A helical minibinder against an Aspergillus cytochrome b5 domain

The starting design is an 81-residue minibinder that lays its first helix across a cytochrome b5 heme-binding domain-containing protein from Aspergillus, with two further helices flanking the contact. All structures and outcomes here are model predictions, and none comes from experiment.

Target sequence: MASSVPVYSRQDVSRHNTAKDLWIVIDKEVYDVTQFQAEHPGGEKILRKVAGKDATDKFLEYHGASILSRYRERSQVGVLKEETKPQEPKKGFLSRFFRS

Starting binder: SAEEELREKLEDIYLNAWLGWFFAMRFGRENFDPRKYAEYKRRLSELFWRIYRAMESMDLEGAKELMRELSELMEEILRDA

A model of the two together, with the target as the first chain:
């Protein structure tokens, strides 16, 4: 059956913008990159440009959309909330996490 | 200044290299047997470090070429999966 993943608003994502808690958005998918940033020199500093923000345009500058589609199926922690009416089942469950 | 603009471009390239590396490493860990993953991991990591070195050297053309190589490796990984 269709899988259920957390849905986050842009405000939710924007709060994850520190070296100890760092999220990014690429093509409406939310990624927790906290552990990976610490594995390479300069990762924390360079990721500040997109920390808690949408990095889609920067990603697509050097990577194709088909690459993004294939890689993202297995790597996301959640999806970015659309400002349109939601059509996903079980949105009520996710609303408990958006009470901040 | 021209030097500040060059640094900004190199930092953007390095950010993109980091993002590509991030996706490819996660994908490879989950989709390949250990021997093939180890080979891709080695190639990805070496390429990423070369891009970092090019950024440190302010070598824009070198960084761009290495970024093309990274993108080609990412495509290869997807085809091989």

Binder L15, W18, L19, F22 and F23 cover a hydrophobic surface that includes target I26, Y31, F36, I46, L47 and F59. Helix 2 meets target H40 and P41, and helix 3 meets target I67 and Y71. Each mutant is compared with the template, the best design so far. Changes always refer to the binder.

The first mutant combines I13T and F48T, where I13 rests on target Y62 and F48 on target H40. Its predicted affinity about equals the template's, so neither change is kept. T13 hydrogen-bonds to Y62 and T48 still reaches H40, suggesting that the aromatic ring at 48 is dispensable.

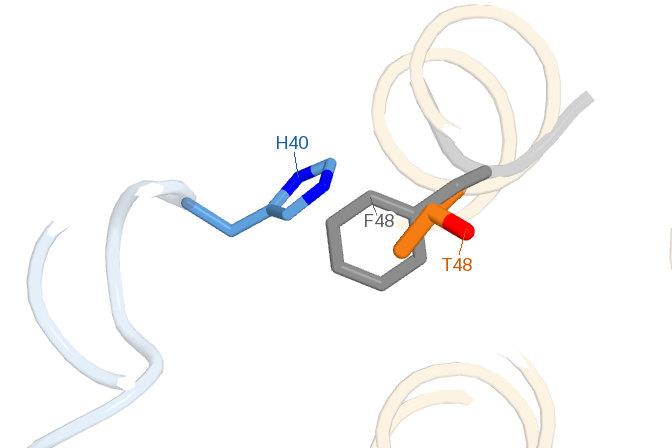
F48T beside target H40, with the old side chain gray, the new one orange and target residues blue. Here and below, any dashes link polar atoms that lie close in one sampled model; the text counts only contacts that most of the models share.

W21A and F48L replace two aromatics that share target H40, with W21 also touching target F36. The calculations indicate that the pair favors complex formation, and it becomes the template. A21 keeps F36, L48 keeps H40, and binder W18 gains a hydrogen bond to the H40 backbone. Less bulk probably lets this target loop settle closer.

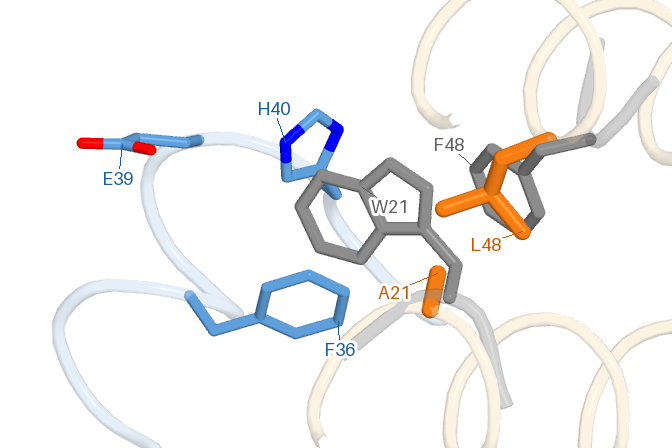
W21A and F48L with target F36, E39 and H40.

Next come K9R and W18M. K9 only grazes target Y62, while W18 spans target V33, F36, Q37, G42 and L47. This binder is predicted to match the template, which stays. R9 remains peripheral, and M18 loses the backbone hydrogen bond but lies against target F36, H40, G43, I46 and L47. A flexible hydrophobic chain apparently substitutes for the indole.

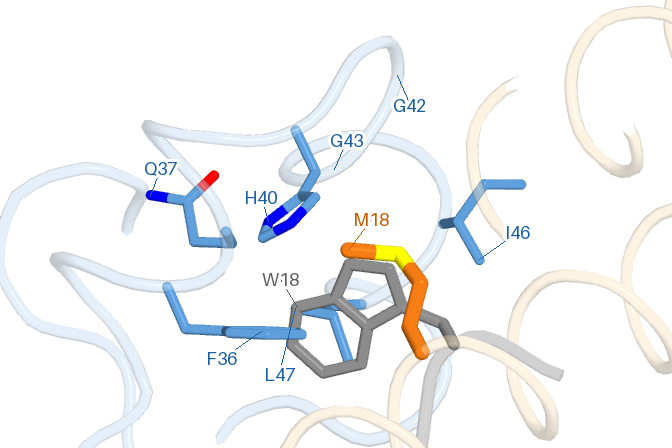
W18M among target F36, H40, I46 and L47.

D12E lengthens an acid paired with target K49 and K58, and Y14W replaces a tyrosine that hydrogen-bonds to the target P41 backbone. With both applied, predicted binding is reduced. E12 loses K49 and remains near the like-charged target E61, while W14 shifts onto target G43 and L47 without the P41 bond. Either loss could be responsible.

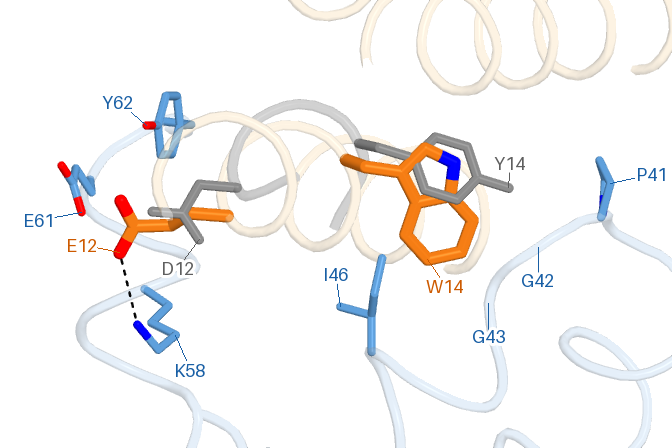
D12E and Y14W with target P41, G43, I46, K58 and E61.

D12N removes that same acid, together with R26N and E30R, whose old side chains merely brush the target around S75. The variant is modelled to engage the target more strongly, and all three changes carry forward. N12 hydrogen-bonds to target K49, R30 bonds to the target E73 backbone, and N26 stays marginal. Escaping repulsion from target E61 may outweigh the lost salt bridges, though no change is isolated.

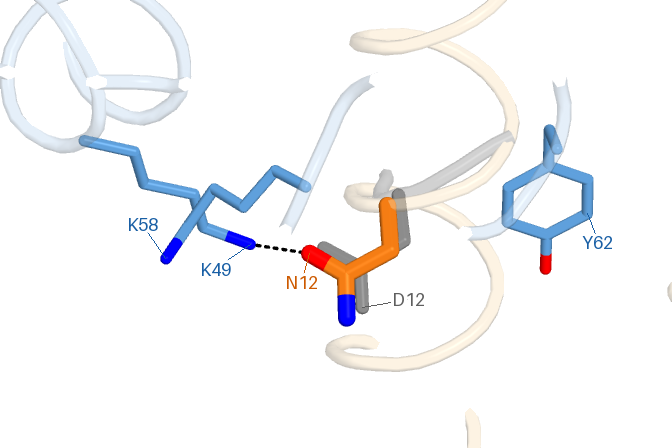
D12N near target K49, K58 and Y62.

Y14R and A24G alter the tyrosine bonded to target P41 and an alanine against target Y71. Predicted affinity trails the template's by a wide margin. R14 keeps only target I46, and G24 scarcely reaches Y71. Losing the P41 bond is again a plausible cost, and glycine may also weaken the helix.

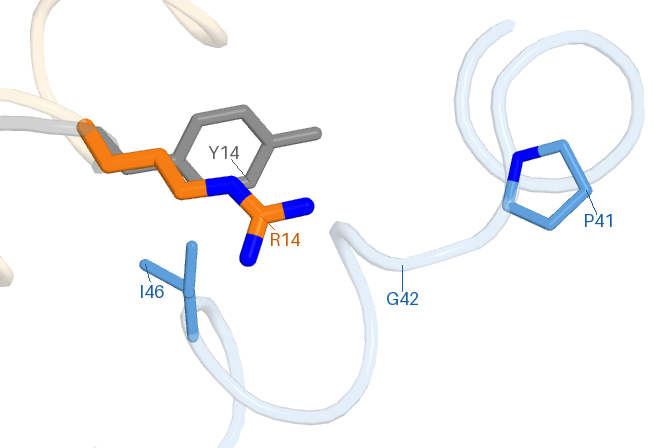
Y14R beside target P41, G42 and I46.

N12D and A21W restore starting residues where N12 bonds to target K49 and A21 touches target F36. The calculations indicate that this disfavors the complex. D12 recovers its salt bridges and its proximity to target E61. W21 returns to target H40, and binder W18 loses its backbone bond there. Both earlier readings fit, although the effects cannot be separated.

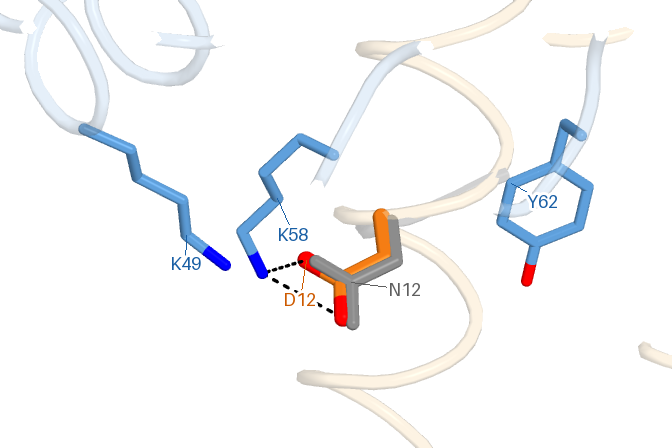
N12D near target K49, K58 and Y62.

A24R, L48E and E75N change residues touching target Y71, H40 and I67, respectively, and E75 also pairs with target R70. This binder is predicted to underperform the template. R24 and E48 hydrogen-bond to their partners, but N75 loses steady contact. The new bonds presumably fail to repay the lost salt bridge and the cost of desolvating charges.

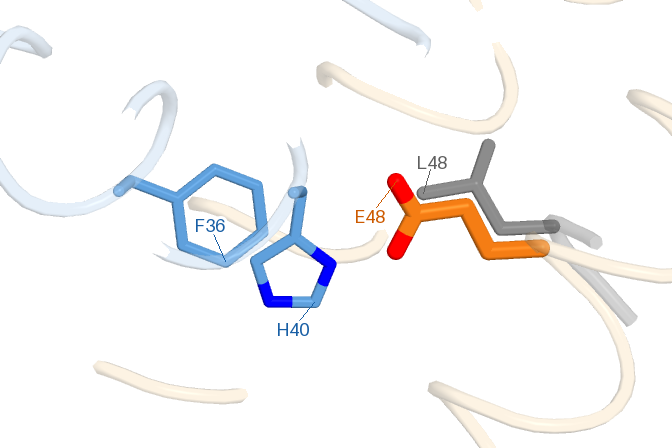
L48E beside target F36 and H40.

N16A removes an amide bonded to the target K58 backbone, and F23V shrinks a ring surrounded by target I26, Y31, F59, L68, Y71 and R72. With these applied, predicted binding is enhanced, giving a new template. A16 retains target Y62 and a backbone bond to target H63, V23 retains F59 and Y71, and binder L19 now reaches target A55 and K58. Smaller side chains may let the helix seat better.

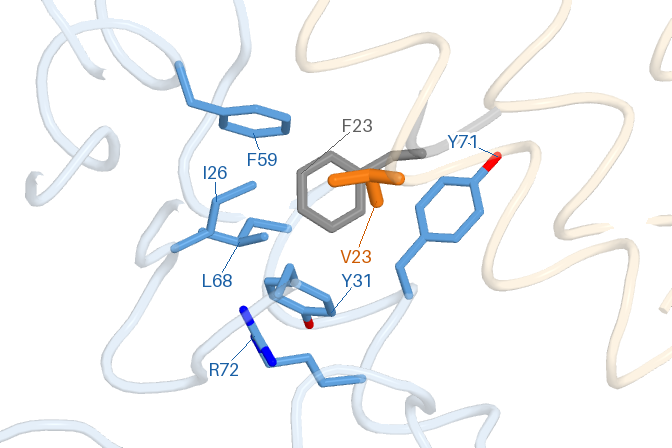
F23V among target I26, Y31, F59 and Y71.

E11Q neutralizes a glutamate that pairs with target K45 and touches target I46, while R30S replaces an arginine now without a steady partner. The variant is expected to engage the target about as strongly as the template, which is retained. Q11 keeps I46 and S30 remains free, so the salt bridge seems to contribute little.

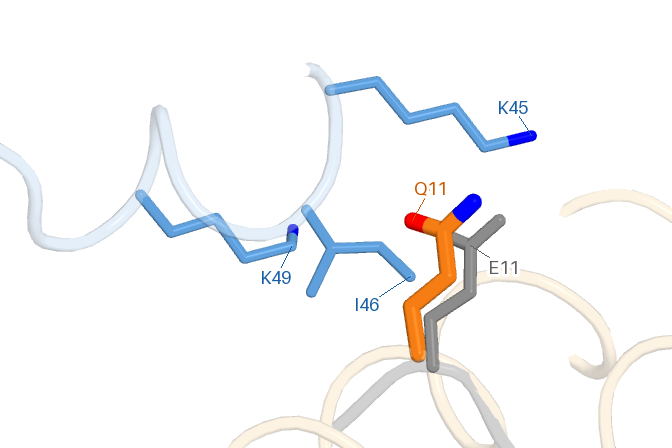
E11Q with target K45, I46 and K49.

W18I replaces the tryptophan stretching from target V33 to L47, and L78M changes a leucine against target R70 and Y71. The computed affinity trails the template's. M78 preserves the leucine's contacts, whereas I18 keeps F36 and L47, adds target I46 and loses the target H40 backbone bond. Methionine at 18 lost that bond without evident cost, so isoleucine's rigid branching is a likelier culprit, if M78 is harmless.

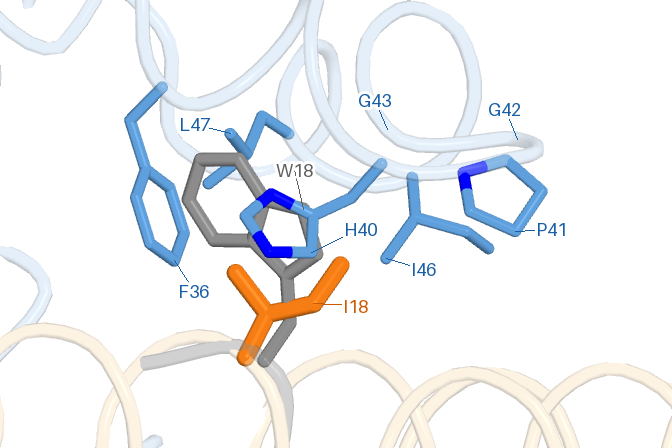
W18I among target F36, H40, I46 and L47.

R30T alters the unpartnered arginine, and M74Y replaces a methionine between target I67 and Y71. The calculations indicate that the pair disfavors binding. T30 touches target R74, while Y74 contacts target H63 and I67 but gives up Y71, including a backbone hydrogen bond. The rigid ring probably fits this spot less well.

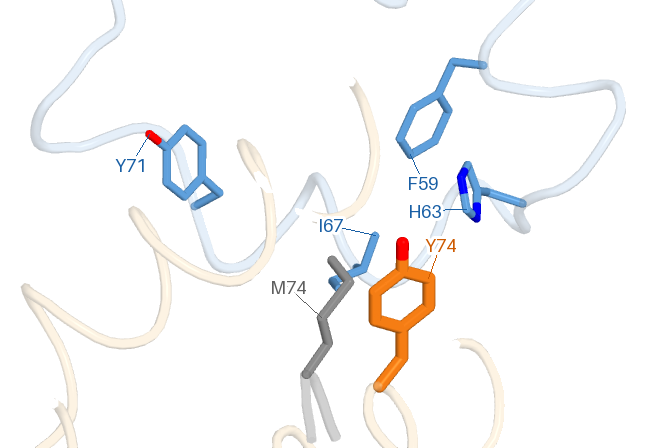
M74Y with target F59, H63, I67 and Y71.

L19K introduces a charge where leucine contacts target A55, K58 and F59, and R30A trims the free arginine. This binder is predicted to underperform the template badly. A30 makes no steady contact. K19 bonds to the A55 backbone but sits among target I24, I26 and F59, and burying a charge there is the likely penalty.

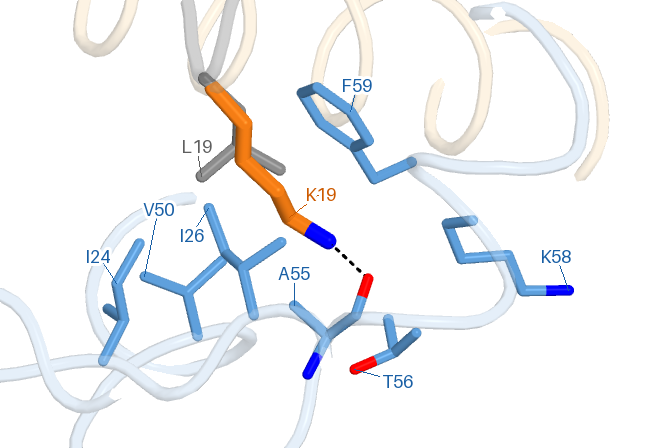
L19K among target I24, I26, A55 and F59.

W18M returns, now with F22I. Both old rings touch target V33 and F36, and F22 also meets target Y31. With the pair applied, predicted binding is enhanced, and this becomes the template. M18 lies against target F36, I46 and L47, I22 keeps the phenylalanine's partners, and binder L19 and V23 both gain target I26. Closer seating may explain it. W18M was neutral alongside K9R, which hints at F22I, but the background has changed.

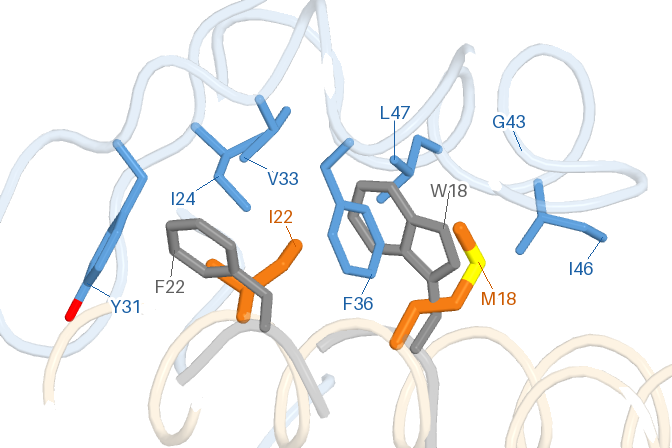
W18M and F22I with target Y31, V33, F36, I46 and L47.

E11N, I13T and G20L come together. E11 pairs with target K45 and K49, I13 rests on target Y62, and G20 lies just within reach of target F59 and H63. The variant is modelled to engage the target far less strongly. N11 loses the salt bridges, T13 loses Y62, and L20 presses on F59 and H63, while binder V23, A24 and E75 lose contacts. Since polar substitutions at 11 and 13 were tolerated before, I suspect L20 wedges the surfaces apart.

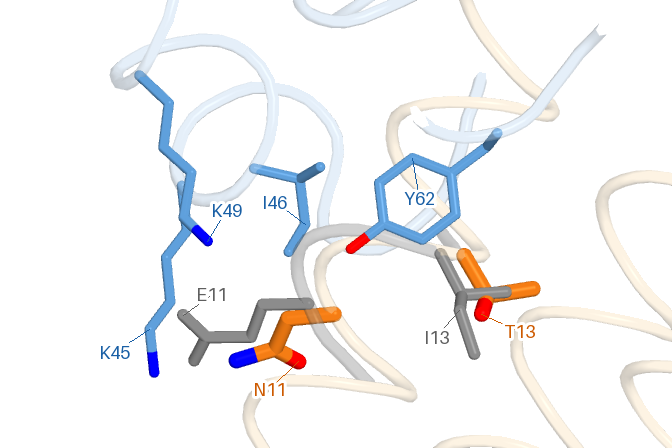
E11N and I13T with target K45, I46, K49 and Y62.

L48V shortens a leucine touching target F36 and H40, and L70A trims one that skims target H63. Predicted affinity falls far below the template's. V48 keeps only H40, and A70 has no steady contact. These modest losses do not explain so large a drop, particularly as threonine was once tolerated at 48. L70 may support the binder's own fold.

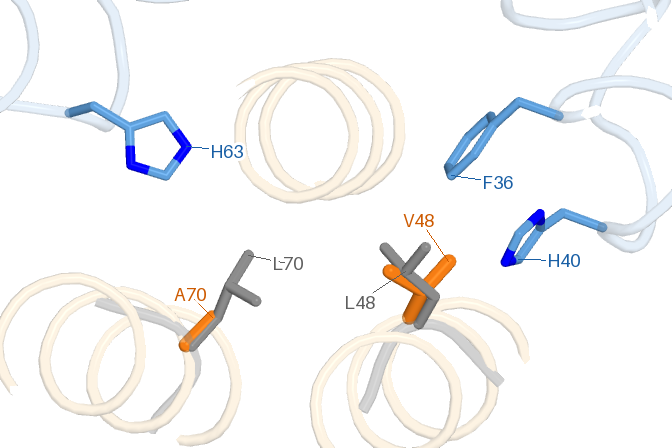
L48V and L70A with target F36, H40 and H63.

The best design overall is the template established by W18M and F22I, which also carries D12N, N16A, W21A, F23V, R26N, E30R and F48L. It is predicted to bind far better than the start, with a confidently modelled interface.

Final binder: SAEEELREKLENIYLAAMLGAIVAMNFGRRNFDPRKYAEYKRRLSELLWRIYRAMESMDLEGAKELMRELSELMEEILRDA

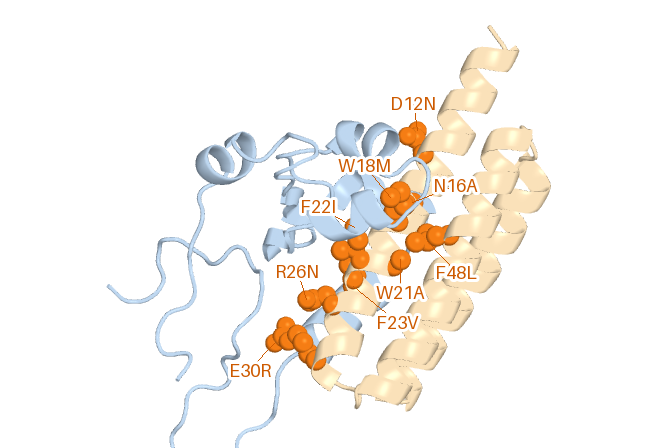
The final complex, with the target pale blue, the binder pale orange and side chains that differ from the start shown as orange spheres.

The predictions favor a first helix with modest hydrophobic side chains along the target surface formed by I26, Y31, F36, I46, L47 and F59. On the binder, that means leucine at 15 and 19, methionine at 18, isoleucine at 22 and valine at 23, with alanine at 16, 21 and 24 and glycine at 20. They also favor binder Y14 bonded to the target P41 backbone, a neutral residue at 12 near target E61, L48 against target F36 and H40, and binder M74, E75 and L78 around target I67, R70 and Y71. Binder positions 11 and 30 look more forgiving.

The predictions argue against a buried charge at binder 19, added bulk at 20, 21 or 74, replacing Y14, and shortening L48 and L70 together. Because every mutant combines changes, these individual preferences remain inferences.